Side-chain preferences of a nanobody modelled against a bacterial DUF427 protein

The surface covered by the nanobody was a patch of strands and loops on a bacterial DUF427 domain-containing protein, where aromatic side chains lay among charged and polar ones. All structures were computed, and any effect on binding described here was a prediction rather than a measurement.

Target sequence: MYVRKIIVKSSDGTILAQGNIGKGVVHVEGNYYFDKSLVNFDLIKMMGNGQQYTCPIKRGTCDYYNLVNSNGETVTEEIGWVYEKVNNEMFKLVEHKMAFYSYGRGLDILTEE

Starting nanobody sequence: QVQLVETGGGLVQTGGSLRLSCKASGRTLRIDSMGWFRQAPGKERDFVAKIRWNDGYTTYADSVKGRFTISRDNASNMVYLLMNNLKPEDTAVYYCAAQPGPGPLGSGPEFYDYWGQGTQVTVSS

This is the structural model for those sequences.
């Protein structure tokens, strides 16, 4: 199967992110990381509680993001993450990109040829 | 806080099969991967298998590849280890473990934050 386009949708079918592998989307460790320009940040806001995870392999710390509605109210917590700094050169390609959870948050991550 | 509970251990003869189960509860939405380790008497905990929660990608230790299968059920927060063609060398306490996320970590036990209490598997000659 040849995968070229990745689409992330909320449970109501709204596109949260989409793009082509090699054109702002990278596939790293089972996750699709999207350039921020490909992500609908009108509906996606950083968690306000300062929660982070530090990955010892990437040598980086990520922030978590929530899905919000048009009124800015949180609909689903912790739908994805961004590593703003990555010190391991092998993983530098994910820096500043957003990835999404495929489970437990009502998201669909679709792949097309 | 994530709690892990293993079941399915027991006594089995060489060539036999067992299926271990691990139920994850608590704050499970931040788990990147779950896996299995085993510890024989006088030995360190050895990696057996892990499965990445986001896409189901599996990794196995060479000593079990082809005989053991790890699988997951995201809806029930369960991870399973099907062990076929068991050998006396597989005798150990088997531990379910979980890596926090996001992003995969190494296979060594130092990369797992959450551990079950273990279940004994004994393979008789």

Numbering ran sequentially along each chain and followed no antibody scheme. In the starting model, the nanobody's CDR1 loop lay near target Glu78 and Arg105, CDR2 near target Asn31 and Tyr103, and CDR3 across target Tyr53 and Ile57. Each design was made from, and compared with, the parent sequence, meaning the best found up to that point. Residues belong to the nanobody unless marked as the target's.

The first design, L29A/P100G/P102D, was inferior by the score and could not be placed reliably on the target. In the parent sequence, Leu29 lay against target Arg105, Pro100 against target Tyr53, and Pro102 among target Tyr53, Cys62, Tyr64, Trp81 and Tyr83. A carboxylate probably suited that aromatic pocket poorly, and removing both prolines may have loosened CDR3.

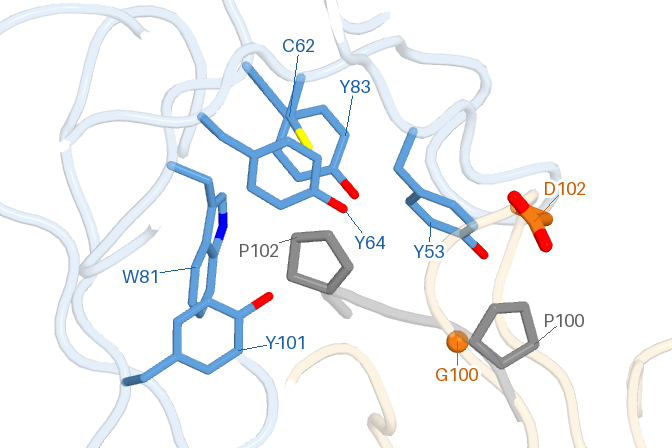
P102D and P100G laid onto the parent pose near target Tyr53, Trp81 and Tyr83, with old side chains gray, new ones orange and target residues blue. Here and below, any dashes link polar atoms that lie close in one sampled model; the discussion ignores those that don't recur across predictions.

With R30F/I31Q in CDR1, predicted affinity fell and the binding mode became uncertain. Arg30 had formed a salt bridge with target Glu78 and a hydrogen bond with target Gln51, neither of which a phenyl ring can supply. Ile31 had bonded to target Tyr103 through backbone, so its side chain's role was less clear.

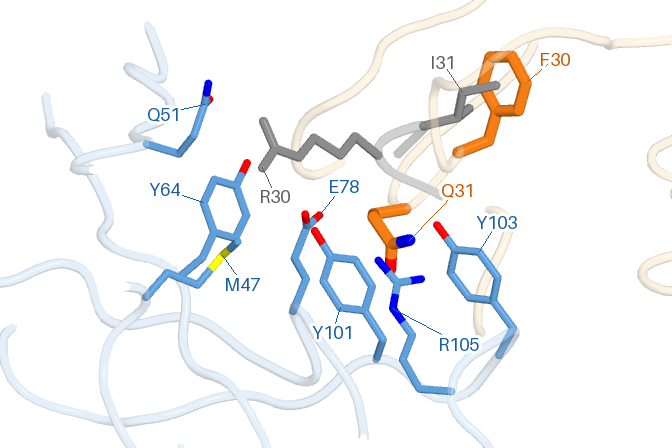
R30F and I31Q beside target Gln51, Glu78 and Tyr103.

D55Y/P100V left predicted affinity essentially unchanged. Asp55 in CDR2 had only grazed target Gly30, whereas the tyrosine spread over target Gly30, Tyr32, Ser102 and Ile109. Val100, however, scarcely reached target Tyr53, and backbone hydrogen bonds were both gained and lost. These effects may have cancelled, and the parent sequence was kept.

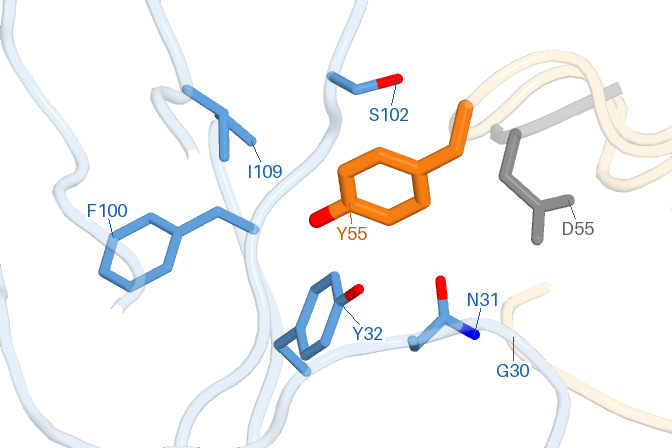
D55Y with target Gly30, Tyr32, Ser102 and Ile109.

The design W53L/P102Y/P104I was inferior by the score, with no dependable model of the complex. It removed the ring of Trp53 from target Tyr103 and replaced Pro104, which had rested on target Glu29. Tyrosine may also have been too large for the pocket around Pro102.

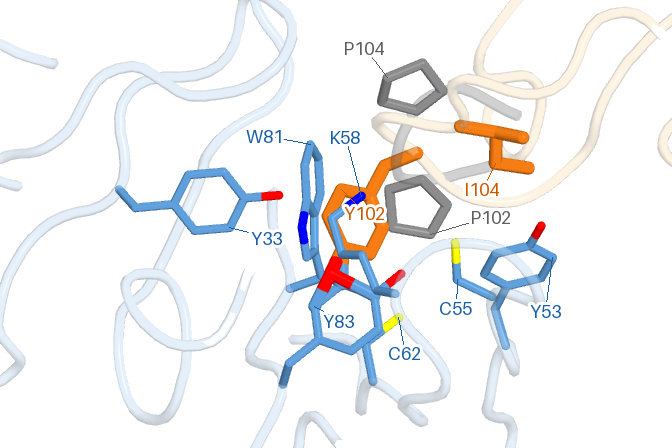
P102Y and P104I near target Tyr53, Lys58 and Trp81.

Predicted affinity rose sharply with W53F/P104A, which became the parent sequence. Phe53 kept the aromatic contact with target Tyr103 using a smaller ring. Ala104 gave up the proline's contact with target Glu29, which Leu105 took over, and Gly103 gained a backbone hydrogen bond to target Lys58. Release from proline's constraint may have let CDR3 settle better, although neither substitution was tested alone.

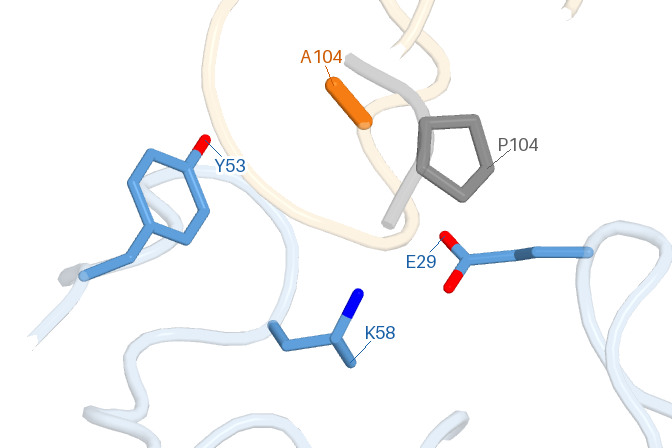
P104A with target Glu29, Tyr53 and Lys58.

I31V/P100I/G101N was far inferior by the score. Ile100 and Asn101 both pressed against target Tyr53, and Asn101 hydrogen-bonded to target Tyr83. Yet Pro102 lost its own backbone bond to that residue, and position 31 lost its bond to target Tyr103. The new contacts apparently did not repay the loss of established ones.

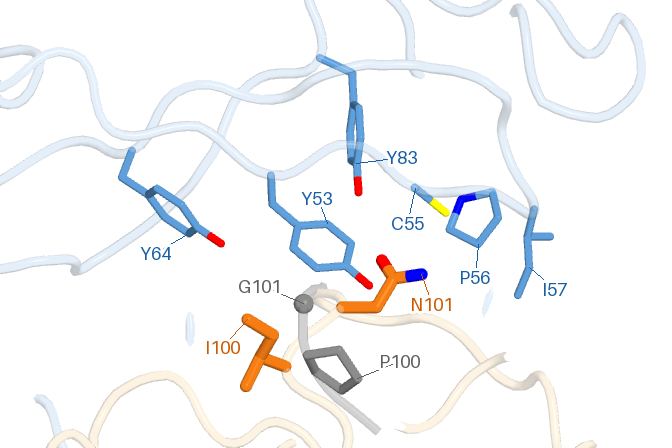
G101N and P100I near target Tyr53, Cys55 and Tyr83.

For L29S/F111Y, predicted affinity fell. Ser29 retained the backbone bond to target Arg105 but lost leucine's close fit against target Gly104 and Arg105. Tyr111 in CDR3 covered target Pro56 and Ile57 just as phenylalanine had, so the missing nonpolar bulk at position 29 was the more evident explanation.

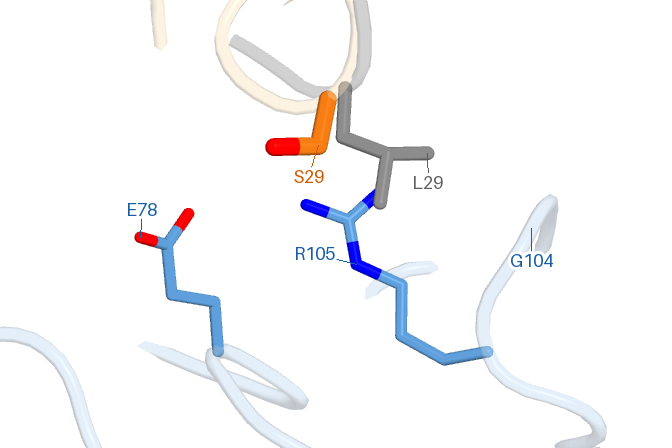
L29S beside target Gly104 and Arg105.

L29D/G103K brought a steep fall in predicted affinity and left the nanobody's position unresolved. Aspartate could in principle pair with target Arg105, but offered little of leucine's nonpolar surface. Lysine, meanwhile, added bulk and positive charge where Gly103 had bonded to the likewise positive target Lys58.

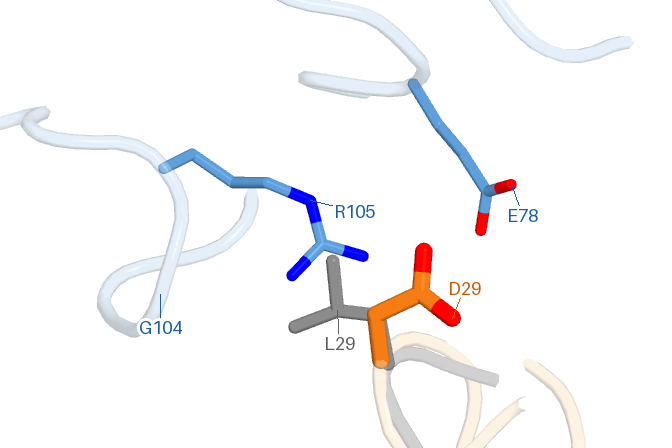
L29D near target Glu78, Gly104 and Arg105.

D55Y/P100V/G108E was far superior by the score and was carried forward as the parent sequence. Tyr55 lay across target Tyr32, Ser102 and Ile109, with a backbone bond to target Ser102, while Tyr57 came to rest on target Glu29 and Gly30. Val100 hardly engaged the target, and Glu108 made no persistent contact. Because D55Y/P100V had been neutral earlier, the gain may have depended on G108E or on the W53F/P104A background; the contacts did not settle which.

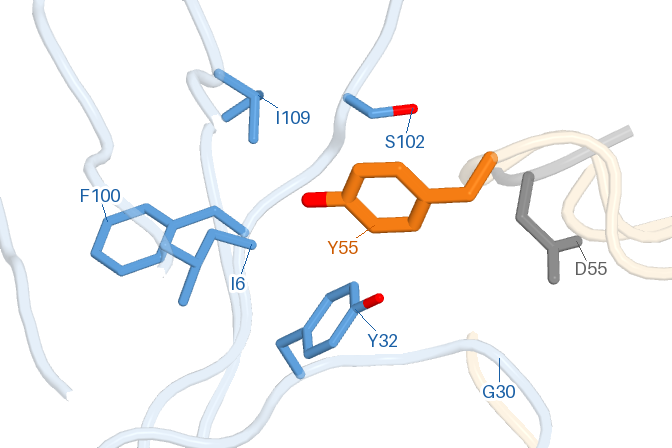
D55Y with target Tyr32, Ser102 and Ile109.

Predicted affinity fell markedly with F53Y/G103S. The nanobody's new Tyr53 still met target Tyr103, and Ser103 added a hydrogen bond to target Tyr53, which glycine had only brushed. The contacts therefore did not explain the result. Possibly the loop needed glycine's backbone freedom, or the added hydroxyl groups were costly to bury.

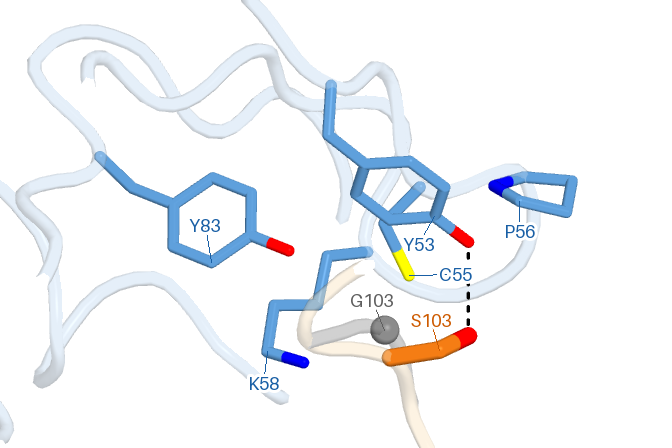
G103S near target Tyr53, Cys55 and Lys58.

R52Y/F111W was also far inferior by the score. Arg52 in CDR2 had hydrogen-bonded to the backbone of target Glu29, whereas tyrosine merely leaned against target Glu29 and Gly30. Trp111 reached no new partner, and Ala104 lost touch with target Ile57. Larger rings seemed a poor exchange for that hydrogen bond and the existing fit.

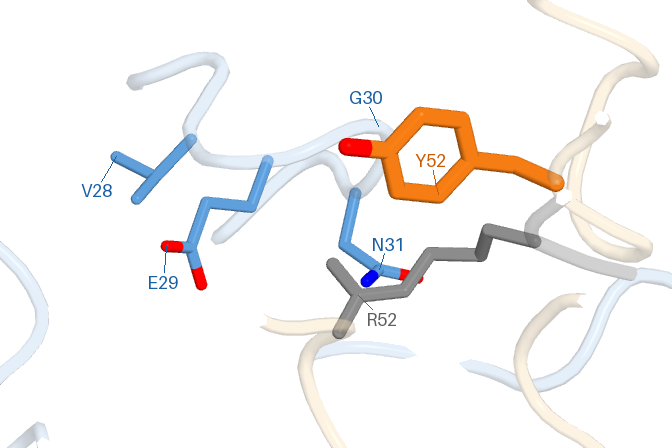
R52Y with target Glu29, Gly30 and Asn31.

With L29I/R30L/A104P, predicted affinity fell a long way and the nanobody shifted on the target. Leu30 could form neither the salt bridge to target Glu78 nor the bond to target Gln51. Ile29 no longer covered target Gly104, and the restored Pro104 lacked alanine's contact with target Phe91. Asn54 also lost hydrogen bonds, suggesting that the disturbance reached CDR2.

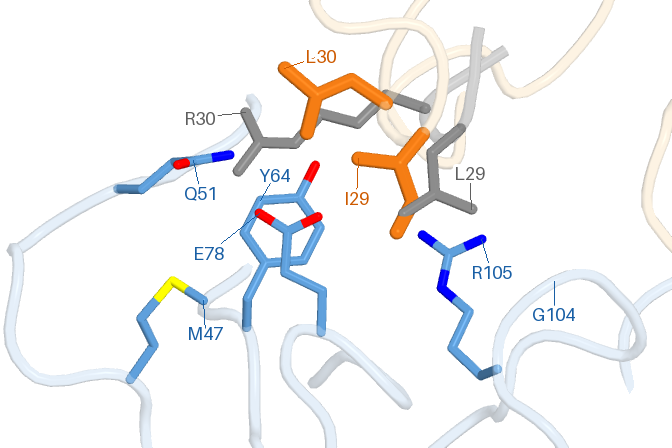
R30L and L29I near target Gln51, Glu78 and Arg105.

L29P/R52D/F53I proved far inferior by the score and gave no trustworthy complex. Proline, which lacks an amide hydrogen, may have distorted the backbone beside target Arg105. Aspartate replaced the hydrogen-bonding Arg52 with a negative charge near target Glu29, and isoleucine withdrew the ring facing target Tyr103.

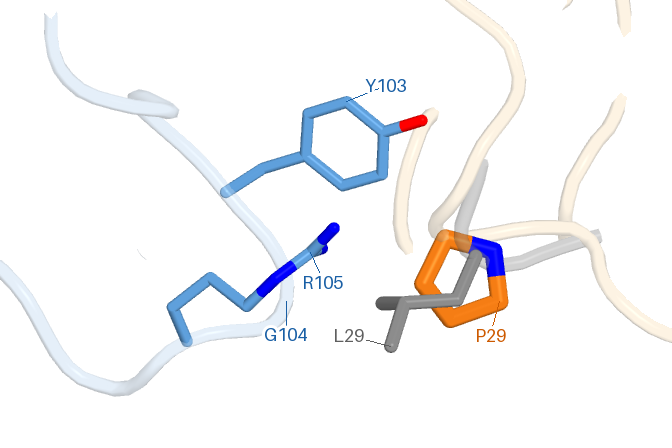
L29P beside target Tyr103, Gly104 and Arg105.

A large fall in predicted affinity followed N54L/Y55L, for which the docking was doubtful. Asn54 had hydrogen-bonded to target Asn31 and Ser102 and to the backbone of target Phe100 and Ser102. Leucine is similar in size, but its side chain cannot serve such polar partners. Position 55 simultaneously lost its broad aromatic face.

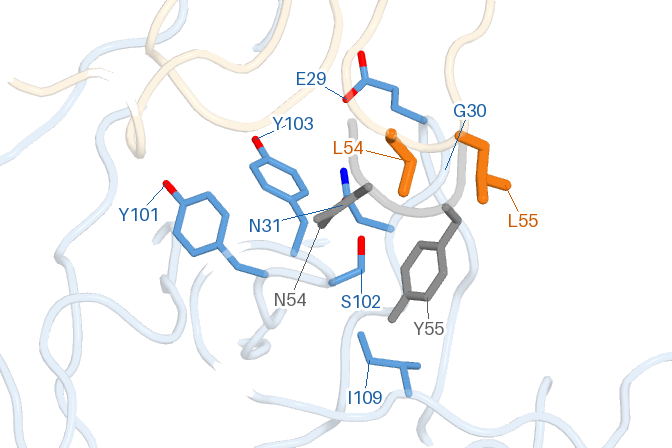
N54L and Y55L near target Asn31, Ser102 and Ile109.

By the score, R30Q/V100Y/G103R was far inferior, and its orientation could not be established. Glutamine kept hydrogen-bonding capacity but lacked the charge to pair with target Glu78. The other substitutions put large side chains where small residues had skimmed target Tyr53, and may have crowded CDR3.

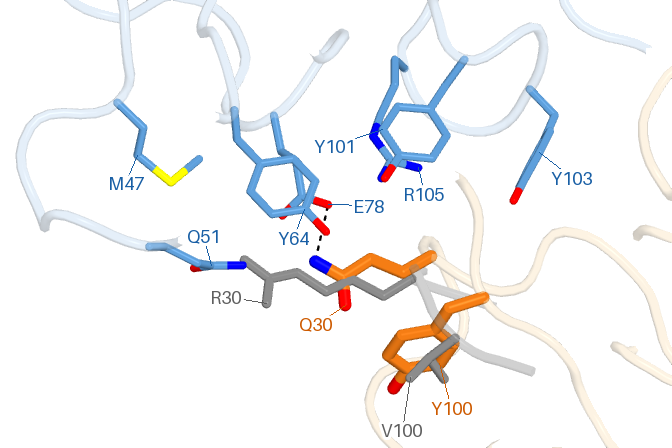
R30Q and V100Y with target Gln51, Tyr64 and Glu78.

Predicted affinity fell substantially with R30T/L105Q. The short Thr30 made no lasting contact, abandoning target Gln51, Tyr64 and Glu78. Gln105 stayed against target Glu29 but lost the backbone bond that Leu105 had made there. Both changes plausibly contributed.

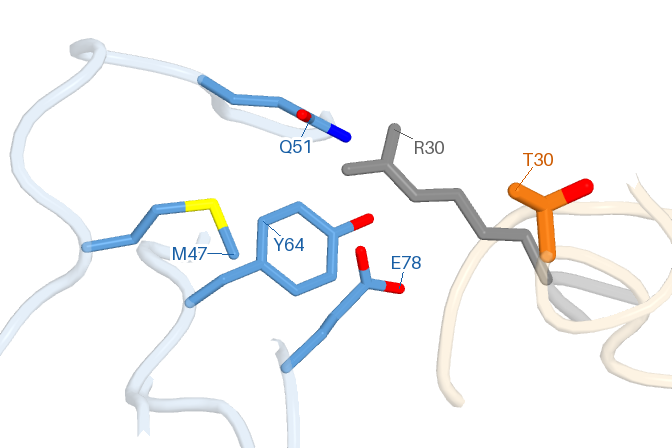
R30T near target Gln51, Tyr64 and Glu78.

L29D/I31Y/P102V was far inferior by the score, and no convincing arrangement of the complex emerged. Aspartate again displaced leucine from target Gly104 and Arg105, while tyrosine added bulk near target Tyr103. Valine preserved nonpolar character at position 102 but not the rigid ring that had nestled among the target's aromatics.

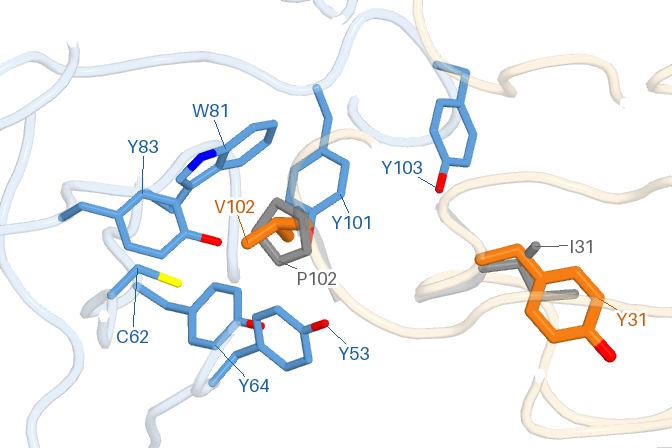
P102V and I31Y near target Tyr53, Trp81 and Tyr103.

For I31L/N54Q/P102I, predicted affinity fell considerably. Leu31 and Gln54 kept their predecessors' contacts. Ile102 still met target Tyr53, Tyr64 and Trp81, but lost target Cys62, and its backbone bond moved from target Tyr83 to target Lys58. This suggested that the pocket favored proline's shape, although the longer Gln54 could also have strained CDR2.

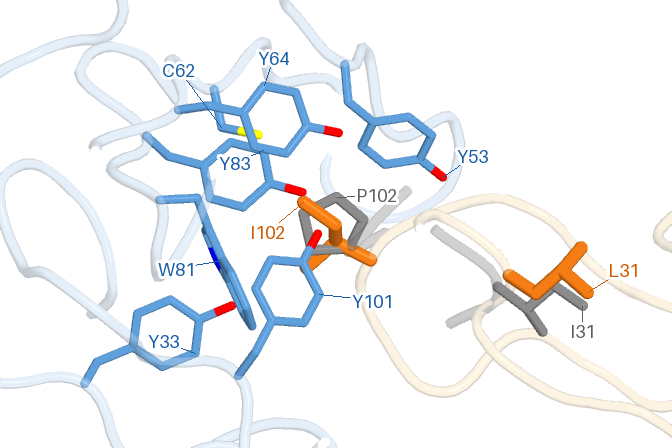
P102I and I31L with target Tyr53, Cys62, Trp81 and Tyr83.

R30K/Y55W/Y57H was inferior by the score. Trp55 and His57 reproduced the contacts of the tyrosines they replaced. Lys30 preserved the salt bridge to target Glu78 but lost target Gln51 and Tyr64, implying that arginine's broad guanidinium group offered more than charge alone.

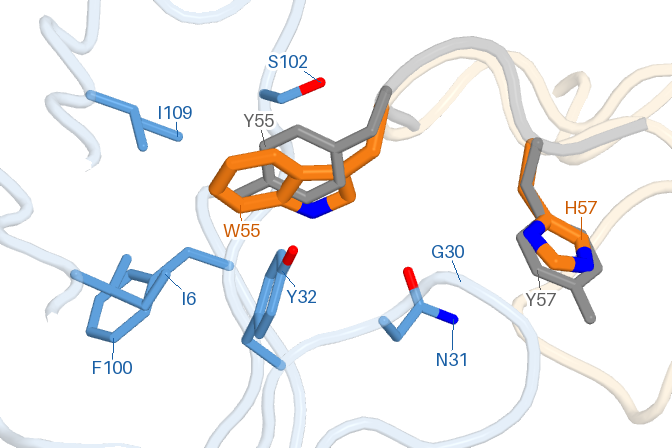
Y55W and Y57H near target Gly30, Tyr32 and Ile109.

The best design overall therefore carried W53F/D55Y/P100V/P104A/G108E. It was far superior to the starting nanobody by the score, and its interface was predicted with confidence.

Final nanobody sequence: QVQLVETGGGLVQTGGSLRLSCKASGRTLRIDSMGWFRQAPGKERDFVAKIRFNYGYTTYADSVKGRFTISRDNASNMVYLLMNNLKPEDTAVYYCAAQVGPGALGSEPEFYDYWGQGTQVTVSS

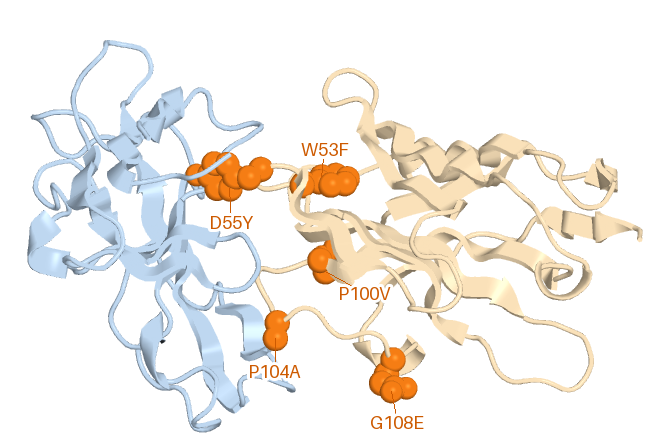
The final complex, with the target pale blue, the nanobody pale orange and side chains differing from the start as orange spheres.

Since substitutions always came in groups, the preferences at single positions remained inferences. In CDR1, the predictions favored leucine at 29 against target Gly104 and Arg105, arginine at 30 spanning target Gln51, Tyr64 and Glu78, and an undisturbed backbone bond from Ile31 to target Tyr103. In CDR2, they favored the hydrogen-bonding Arg52 and Asn54 facing target Glu29, Asn31 and Ser102, phenylalanine at 53 against target Tyr103, and tyrosines at 55 and 57 over the patch around target Gly30, Tyr32 and Ile109.

In CDR3, the predictions favored compact residues: proline at 102 in the aromatic pocket, glycines on either side, and alanine at 104, with Leu105 against target Glu29 and Phe111 over target Pro56 and Ile57. They argued against shortening or neutralizing Arg30, making position 29 polar, stripping the amide from position 54, replacing Pro102, and enlarging the neighboring glycines, even when doing so added a hydrogen bond.